Side-chain recognition between a minibinder and a nuclease domain

The target was a Phage-Barnase-EndoU-ColicinE5/D-RelE like nuclease 3 domain-containing protein, represented by this sequence: MSTDKVVGIIDEETAELAGIEYTGKIYASSGVIKHIKKKHRCQLSKDIFNDIIDTIKMVLKSPEYIGSHPKKPGKSVEFIKKIDDYILVATELDTKKGYLYVSSMYAIKEAKLESRVNSGRVKQYDG

The starting design was a helical minibinder of 71 residues: MSAAARRKLARVMRVFRETMAAVRELRREDPDDDWEGFAFAMANEFYRDNDDITEEDEELLKSMFREAIRQ

Predicted structure:
């Protein structure tokens, strides 16, 4: 696989909801894919594990929840969608290069998602 | 240096060593892949998952990975 693939696009509505100043393409590198496979293998179903890129694309195309990581305000977007489990795709803004890239993907439990919605970290997206 | 600072440094160094061991093993089969990206993702996750890891700590770890992987 080539090192960087376009896996999604963030529009103004989503960027505003997440609190970042970026619209445009979202990229995923093969290095990040290898990281996801190595670190999160046990969390992911067999079907998701066999098709990480397609899963990322599905989550980014029609997310059900949007958030930002509290340690990276204004520099991150978390996209969440239920695909068997709730799948979180974490993205970050590379402020030096000026683009948004996938930093991780993992499953999150429904109770944890509910907690993050209740705290305001994550917001339901009615796109 | 405080005891808390020493423990944090030890954790940073462990992440560095374990990640570089994985890079060395995996890179043998795919030497031209994005190994900086692999290692940076590990640093990112370490930062995100640990409240006491600062952005400065993450950047230090990334700079160490960049230097080690260039070779």
């Amino acid at each position: 696989m080539s090192t960087d693939k376009v896996v999604g696009i963030i529009d103004e509505e989503t960027a505003e909801l997440a609190g970042i100043e970026y619209t445009g393409k979202i990229y995923a590198s093969s290095g990040v894919i290898k990281h996801i496979k190595k670190k999160h293998r046990c969390q992911l179903s067999k079907d998701i594990f066999n098709d990480i890129i397609d899963t990322i694309k599905m989550v980014l195309k029609s997310p059900e929840y949007i958030g930002s990581h509290p340690k990276k305000p204004g520099k991150s977007v978390e996209f969440i969608k239920k695909i068997d489990d709730y799948i979180l795709v974490a993205t970050e803004l590379d402020t030096k290069k000026g683009y948004l890239y996938v930093s991780s993907m993992y499953a999150i439990k429904e109770a944890k998602l509910e907690s993050r919605v209740n705290s305001g970290r994550v917001k339901q997206y009615d796109g | 240096m405080s005891a808390a600072a020493r423990r944090k440094l030890a954790r940073v160094m462990r992440v560095f060593r374990e990640t570089m061991a994985a890079v060395r093993e995996l890179r043998r089969e795919d030497p031209d892949d994005d190994w900086e990206g692999f290692a940076f993702a590990m640093a990112n996750e370490f930062y995100r998952d640990n409240d006491d890891i600062t952005e400065e700590d993450e950047e230090l770890l990334k700079s160490m990975f960049r230097e080690a992987i260039r070779q």

The target's site combined a basic helical stretch (K34, H35, K38, K39, H40), strands bearing E92, Y101 and S103, and a loop bearing H69, K71 and K72. The binder addressed it mainly through its second helix and the flanking loops. All structures and effects on binding came from computational prediction, and none was measured. Each mutant was compared with its parent, the best design up to that point.

Owing to E45H and I53K, the predicted complex weakened greatly. Binder E45 had hydrogen-bonded to target H35 and H40, and the backbone of I53 to target K71. The mutant could not be placed reliably. Removing an acid and adding a lysine may both have been unsuitable beside so basic a surface.

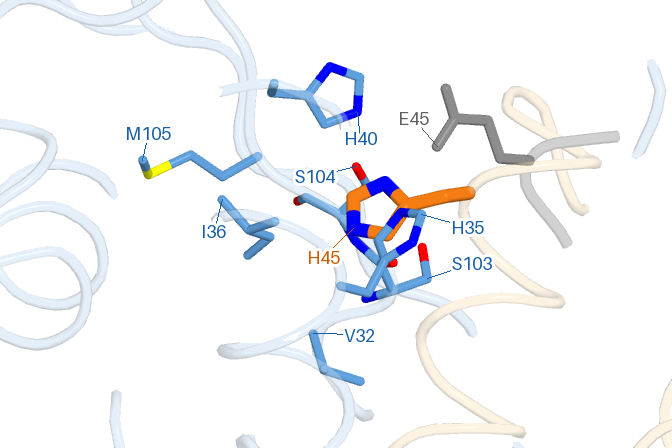
E45H overlaid on the parent's pose near target H35 and H40, with the old side chain gray, the new one orange and target residues blue. The close-ups each come from a single predicted structure, whose polar contacts are dashed; the text follows the consensus of the predictions, so the two can differ.

With D30A and D34E in place, the target was predicted to be engaged far worse than by the parent. In the loop before the binder's second helix, D30 had formed a salt bridge with target K34, and D34 a hydrogen bond with target S29. Alanine could not keep that bridge, but no dependable structure emerged, and the two effects were not separable.

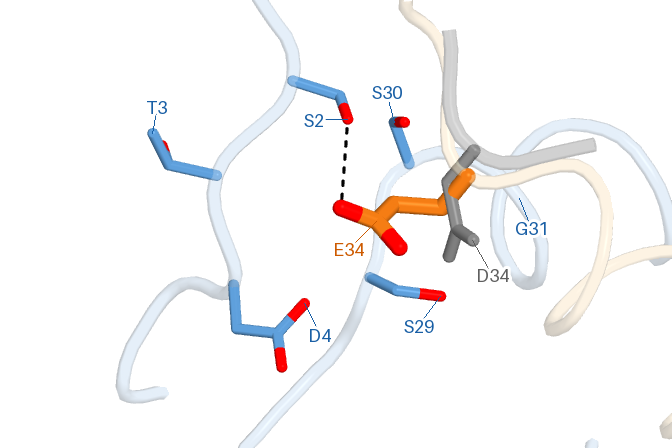
D34E with target D4, S29, S30 and G31.

The binder was next modified through G37A and S63A, and its predicted affinity rose. In the second helix, A37 grazed target G31 and V32 as glycine had, and also S29, which lost its hydrogen bond to binder D34. Position 63, in the third helix, made no lasting contact. The contacts did not explain the gain, although alanine may have steadied either helix. Both substitutions were carried forward.

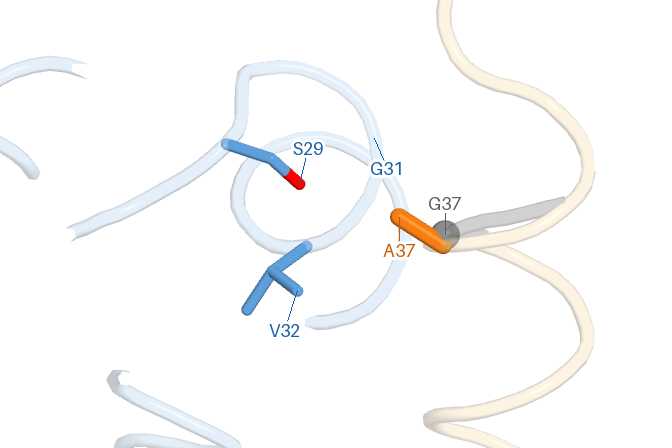
G37A with target S29, G31 and V32.

With A5E and E58L in place, computed binding fell sharply. Position 5, in the first helix, lay outside the interface. In the third helix, leucine replaced the salt bridge from E58 to target K72 with no stable contact, and binder E55 lost its bridge to target K75. Poorer charge pairing was a plausible cause.

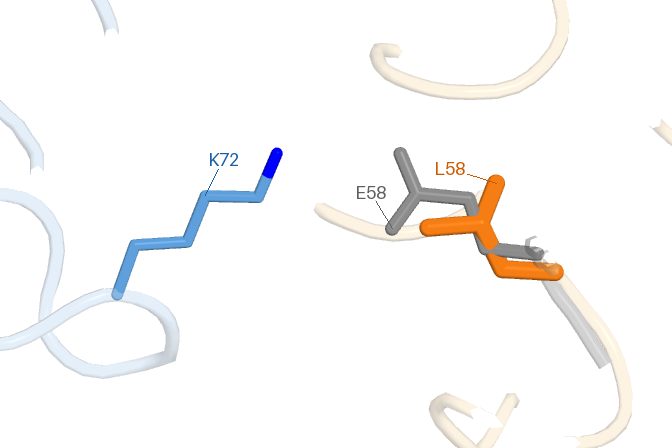
E58L with target K72.

For F38Y, the predicted consequence was that binding held about level. In the second helix, tyrosine kept the ring's packing against target G31, K34 and H35, though not K38, while binder D34 regained its hydrogen bond to target S29. Either aromatic ring apparently served, and the parent was retained.

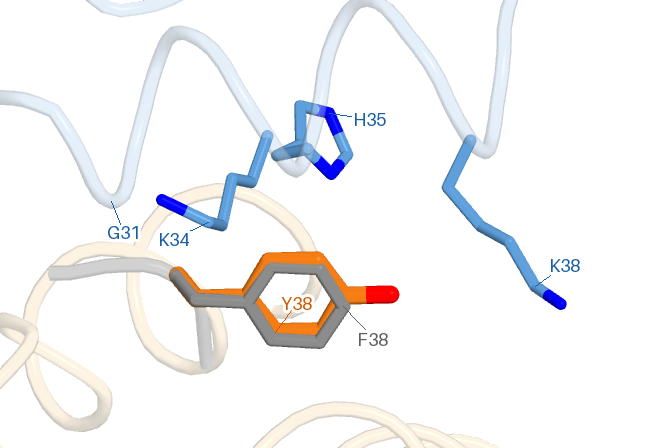
F38Y with target G31, K34, H35 and K38.

Owing to E58L alone, the modelled complex weakened greatly. Leucine could not reproduce the salt bridge to target K72, and the binder's placement became uncertain. This parent therefore appeared to depend on the glutamate.

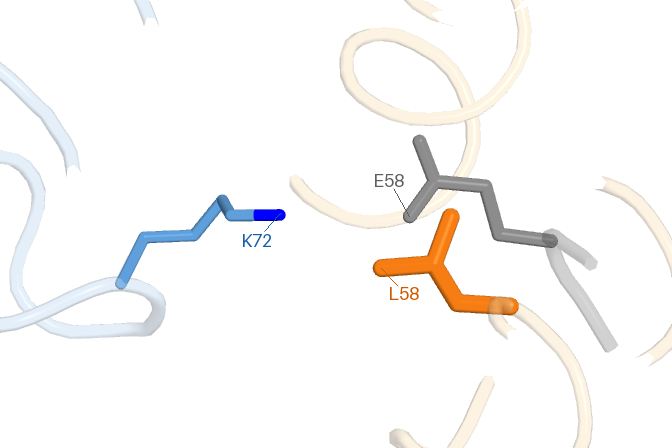
E58L beside target K72.

With N44H in place, predicted engagement of the target was far poorer than the parent's. N44, in the second helix, had only brushed target K72, E92 and S103, so lost contacts hardly explained the result. The larger ring may have fitted badly in this setting, but there was no trustworthy structure to show it.

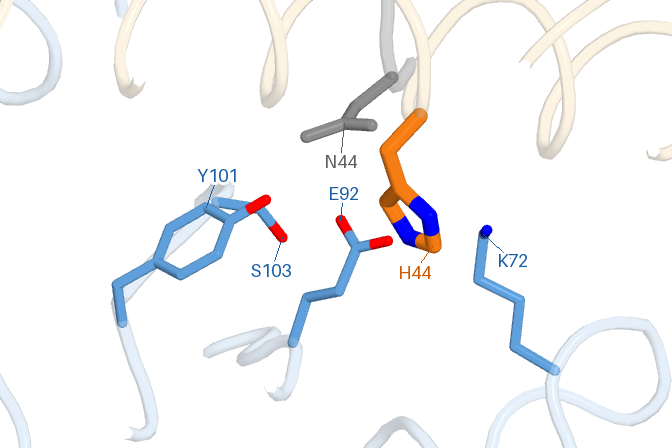
N44H with target K72, E92, Y101 and S103.

When the binder was modified through D30S and N44A, its expected affinity fell steeply, leaving no well-defined complex. Serine removed the charge that had paired with target K34, and alanine removed an amide lying lightly against target E92 and S103. Losing D30 had again accompanied a large decline, suggesting a useful salt bridge without isolating its effect.

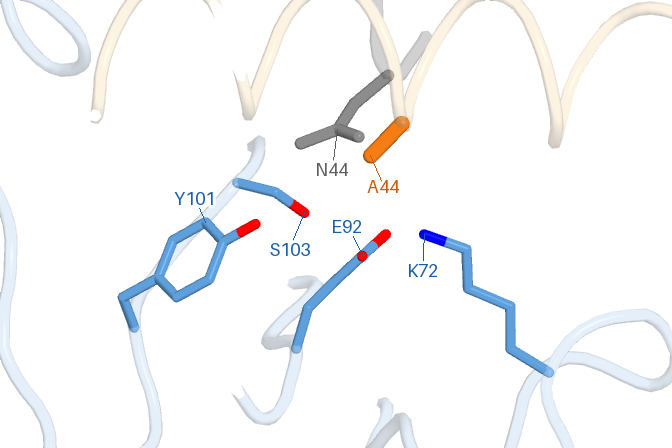
N44A with target K72, E92, Y101 and S103.

With F38Y, N44F, E45D and Y47F in place, predicted binding stayed roughly level, and the parent was kept. Along the second helix, Y38 retained most of its packing, and F44 settled against target A90, E92, S103 and S104. D45 hydrogen-bonded to target H35, H40 and S104 and formed a salt bridge with K39. F47 lay against target H69, K71 and K72 without the tyrosine residue's hydrogen bonds, while binder R48 lost its bridge to target E92. Gains and losses may have cancelled, and bulk at position 44 was evidently tolerable in this combination.

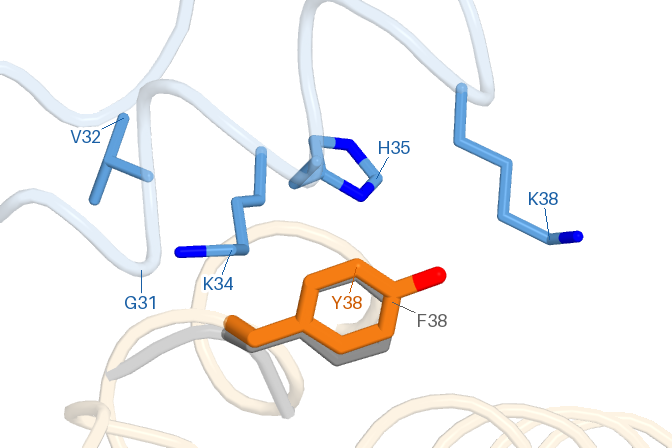
F38Y among target G31, V32, K34, H35 and K38.

For L26D, D32Y, M42Y and R48I together, the computed consequence was much worse binding, with no reliable placement. Binder L26 had made no persistent contact, D32 had skimmed the target's N-terminus, and M42 had rested on target H35. R48 had packed against target H69, paired with E92 and hydrogen-bonded to S103. Isoleucine could not supply those polar interactions, although any of the substitutions could have contributed.

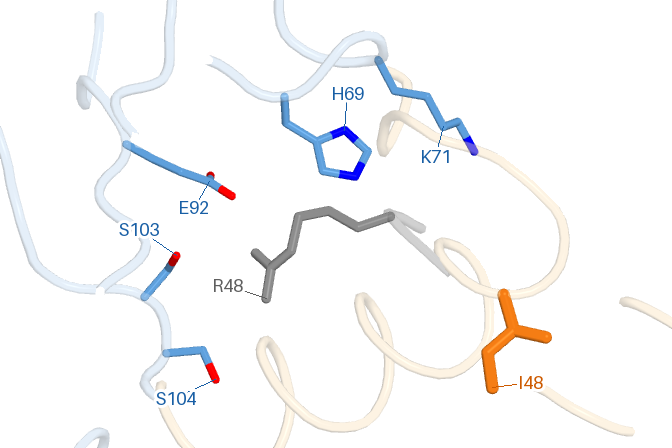
R48I overlaid on the parent's pose near target H69, E92 and S103.

Owing to D30E, D34H, F38Q and N44R, the predicted complex weakened severely, and its geometry was unresolved. Binder D30 had paired with target K34, D34 had lain near target D4, and F38 had covered the target helix from G31 to K38. Loss of that ring, or an arginine near target K72, might have been responsible.

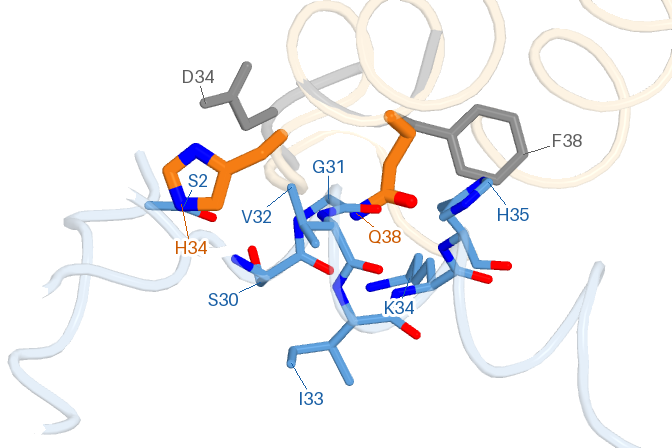
F38Q and D34H overlaid on the parent's pose near target S30, G31, K34 and H35.

With N44H and E45D in place, the target was engaged worse in the prediction than by the parent. H44 packed against and hydrogen-bonded to target Y101. The shorter D45 kept the hydrogen bond to target H35 but lost contact with K39 and H40. The decline was milder than with N44H alone, suggesting that these neighbouring binder positions influenced each other.

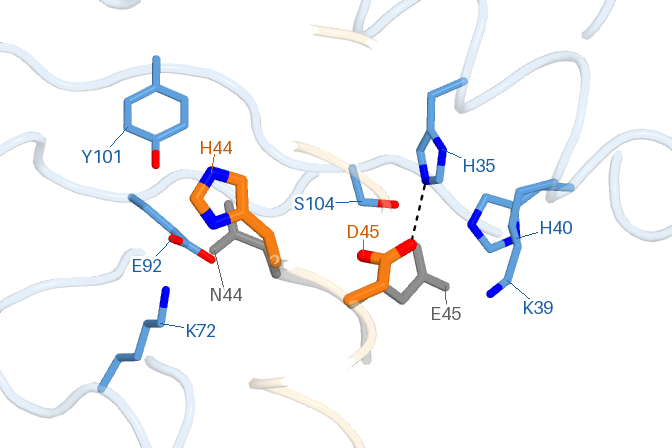
E45D and N44H with target H35, K39, H40 and Y101.

The binder was then modified through F38Y, M42A, Y47F and E58L, and its predicted affinity rose. Y38 lay against target G31, K34 and H35, and the small A42 still reached H35. F47 kept its packing on target K71 and K72 and its backbone hydrogen bond, losing the bond made by the hydroxyl. L58 made no lasting contact, the third helix lost its salt bridges to target K72 and K75, and binder E45 lost its hydrogen bond to target H35. These losses did not explain the improvement. Since E58L alone had been very damaging, its effect evidently depended on the accompanying substitutions. This mutant became the parent.

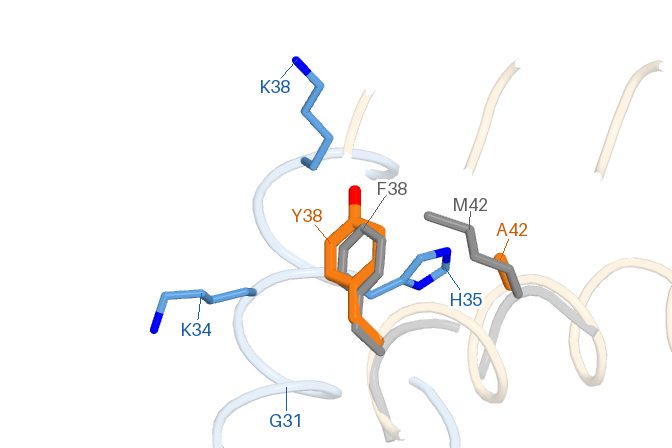
F38Y and M42A with target G31, K34, H35 and K38.

With D34Q in place, modelled binding fell. The loop aspartate had sat near the like charge of target D4, whereas glutamine hydrogen-bonded to target T3, D4 and S30 and packed against S29. These seemingly better contacts did not account for the result. The negative charge may have helped attract the largely basic site.

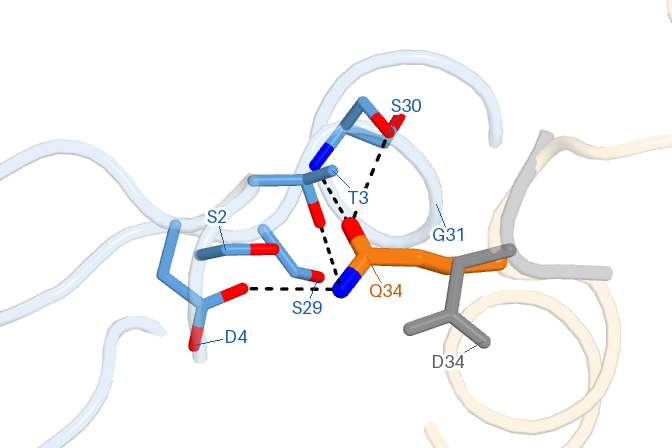
D34Q with target T3, D4, S29 and S30.

For N44M and E45S, the predicted consequence was far worse binding. M44 packed against target K72 and E92, which asparagine had only grazed. S45 hydrogen-bonded to target K39 but gave up the glutamate's bond to H40. As with E45H, loss of the acid was a likely contributor, though it was never tested alone.

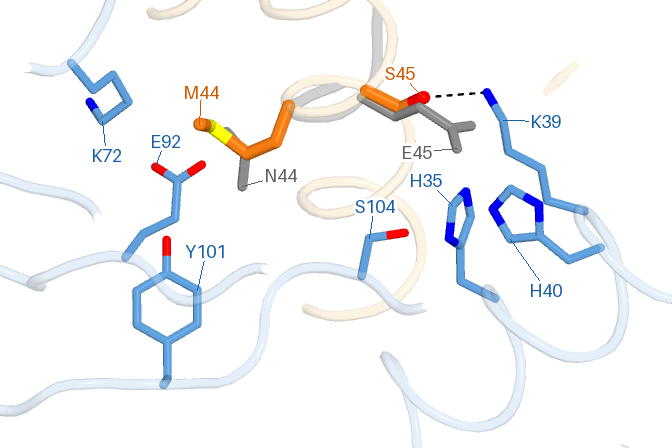
E45S and N44M with target K39, H40, K72 and E92.

Owing to A22E, the predicted complex strengthened. In the first helix, alanine had scarcely reached target K38. Glutamate packed along that lysine and formed a salt bridge with target K39, which no longer packed against binder E45. The longer, acidic side chain probably helped by bringing the first helix into play against the basic patch, and it was kept.

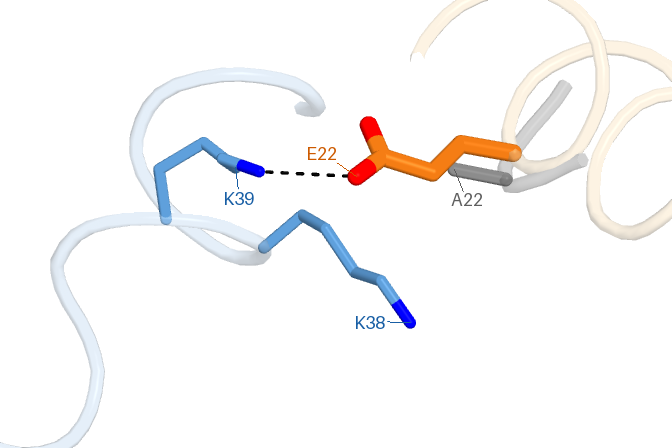
A22E with target K38 and K39.

The best design overall carried A22E, G37A, F38Y, M42A, Y47F, E58L and S63A. Its interface was confidently modelled, and it was predicted to bind far better than the starting design. Its sequence was: MSAAARRKLARVMRVFRETMAEVRELRREDPDDDWEAYAFAAANEFFRDNDDITEEDLELLKAMFREAIRQ

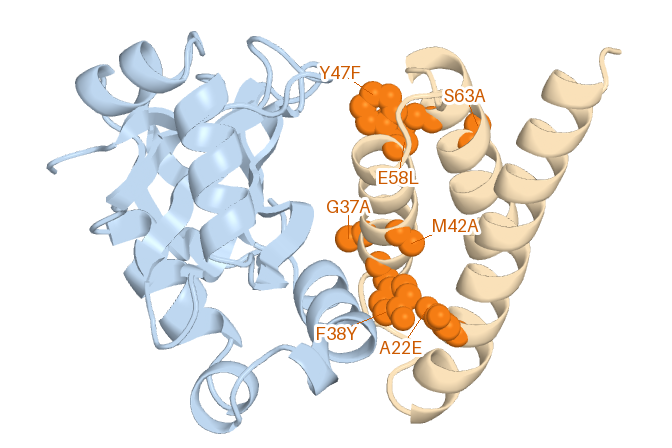
The whole final complex, with the target pale blue, the binder pale orange and side chains that differ from the start as orange spheres.

The predictions favored a binder that surrounded the target's basic helix with acids: E22 for target K39, D30 and D33 for target K34, and E45 for target H40. They also favored keeping binder D34, despite the nearby like charge. Packing came from an aromatic ring at binder position 38, alanines at 41 and 42 against target H35, and another ring at 47 against target K71 and K72. Binder R48 complemented target E92 and S103, backbone groups at 47, 50 and 53 held target K71, and alanines at binder positions 37 and 63 were favored as a pair.

The changes to avoid, judged mostly from combined substitutions, were removal of the acids at binder positions 30, 34 and 45, the ring at 38 or the arginine at 48. Substitutions at 44 and 58 were risky, and were predicted to be tolerated only alongside particular changes in the second helix.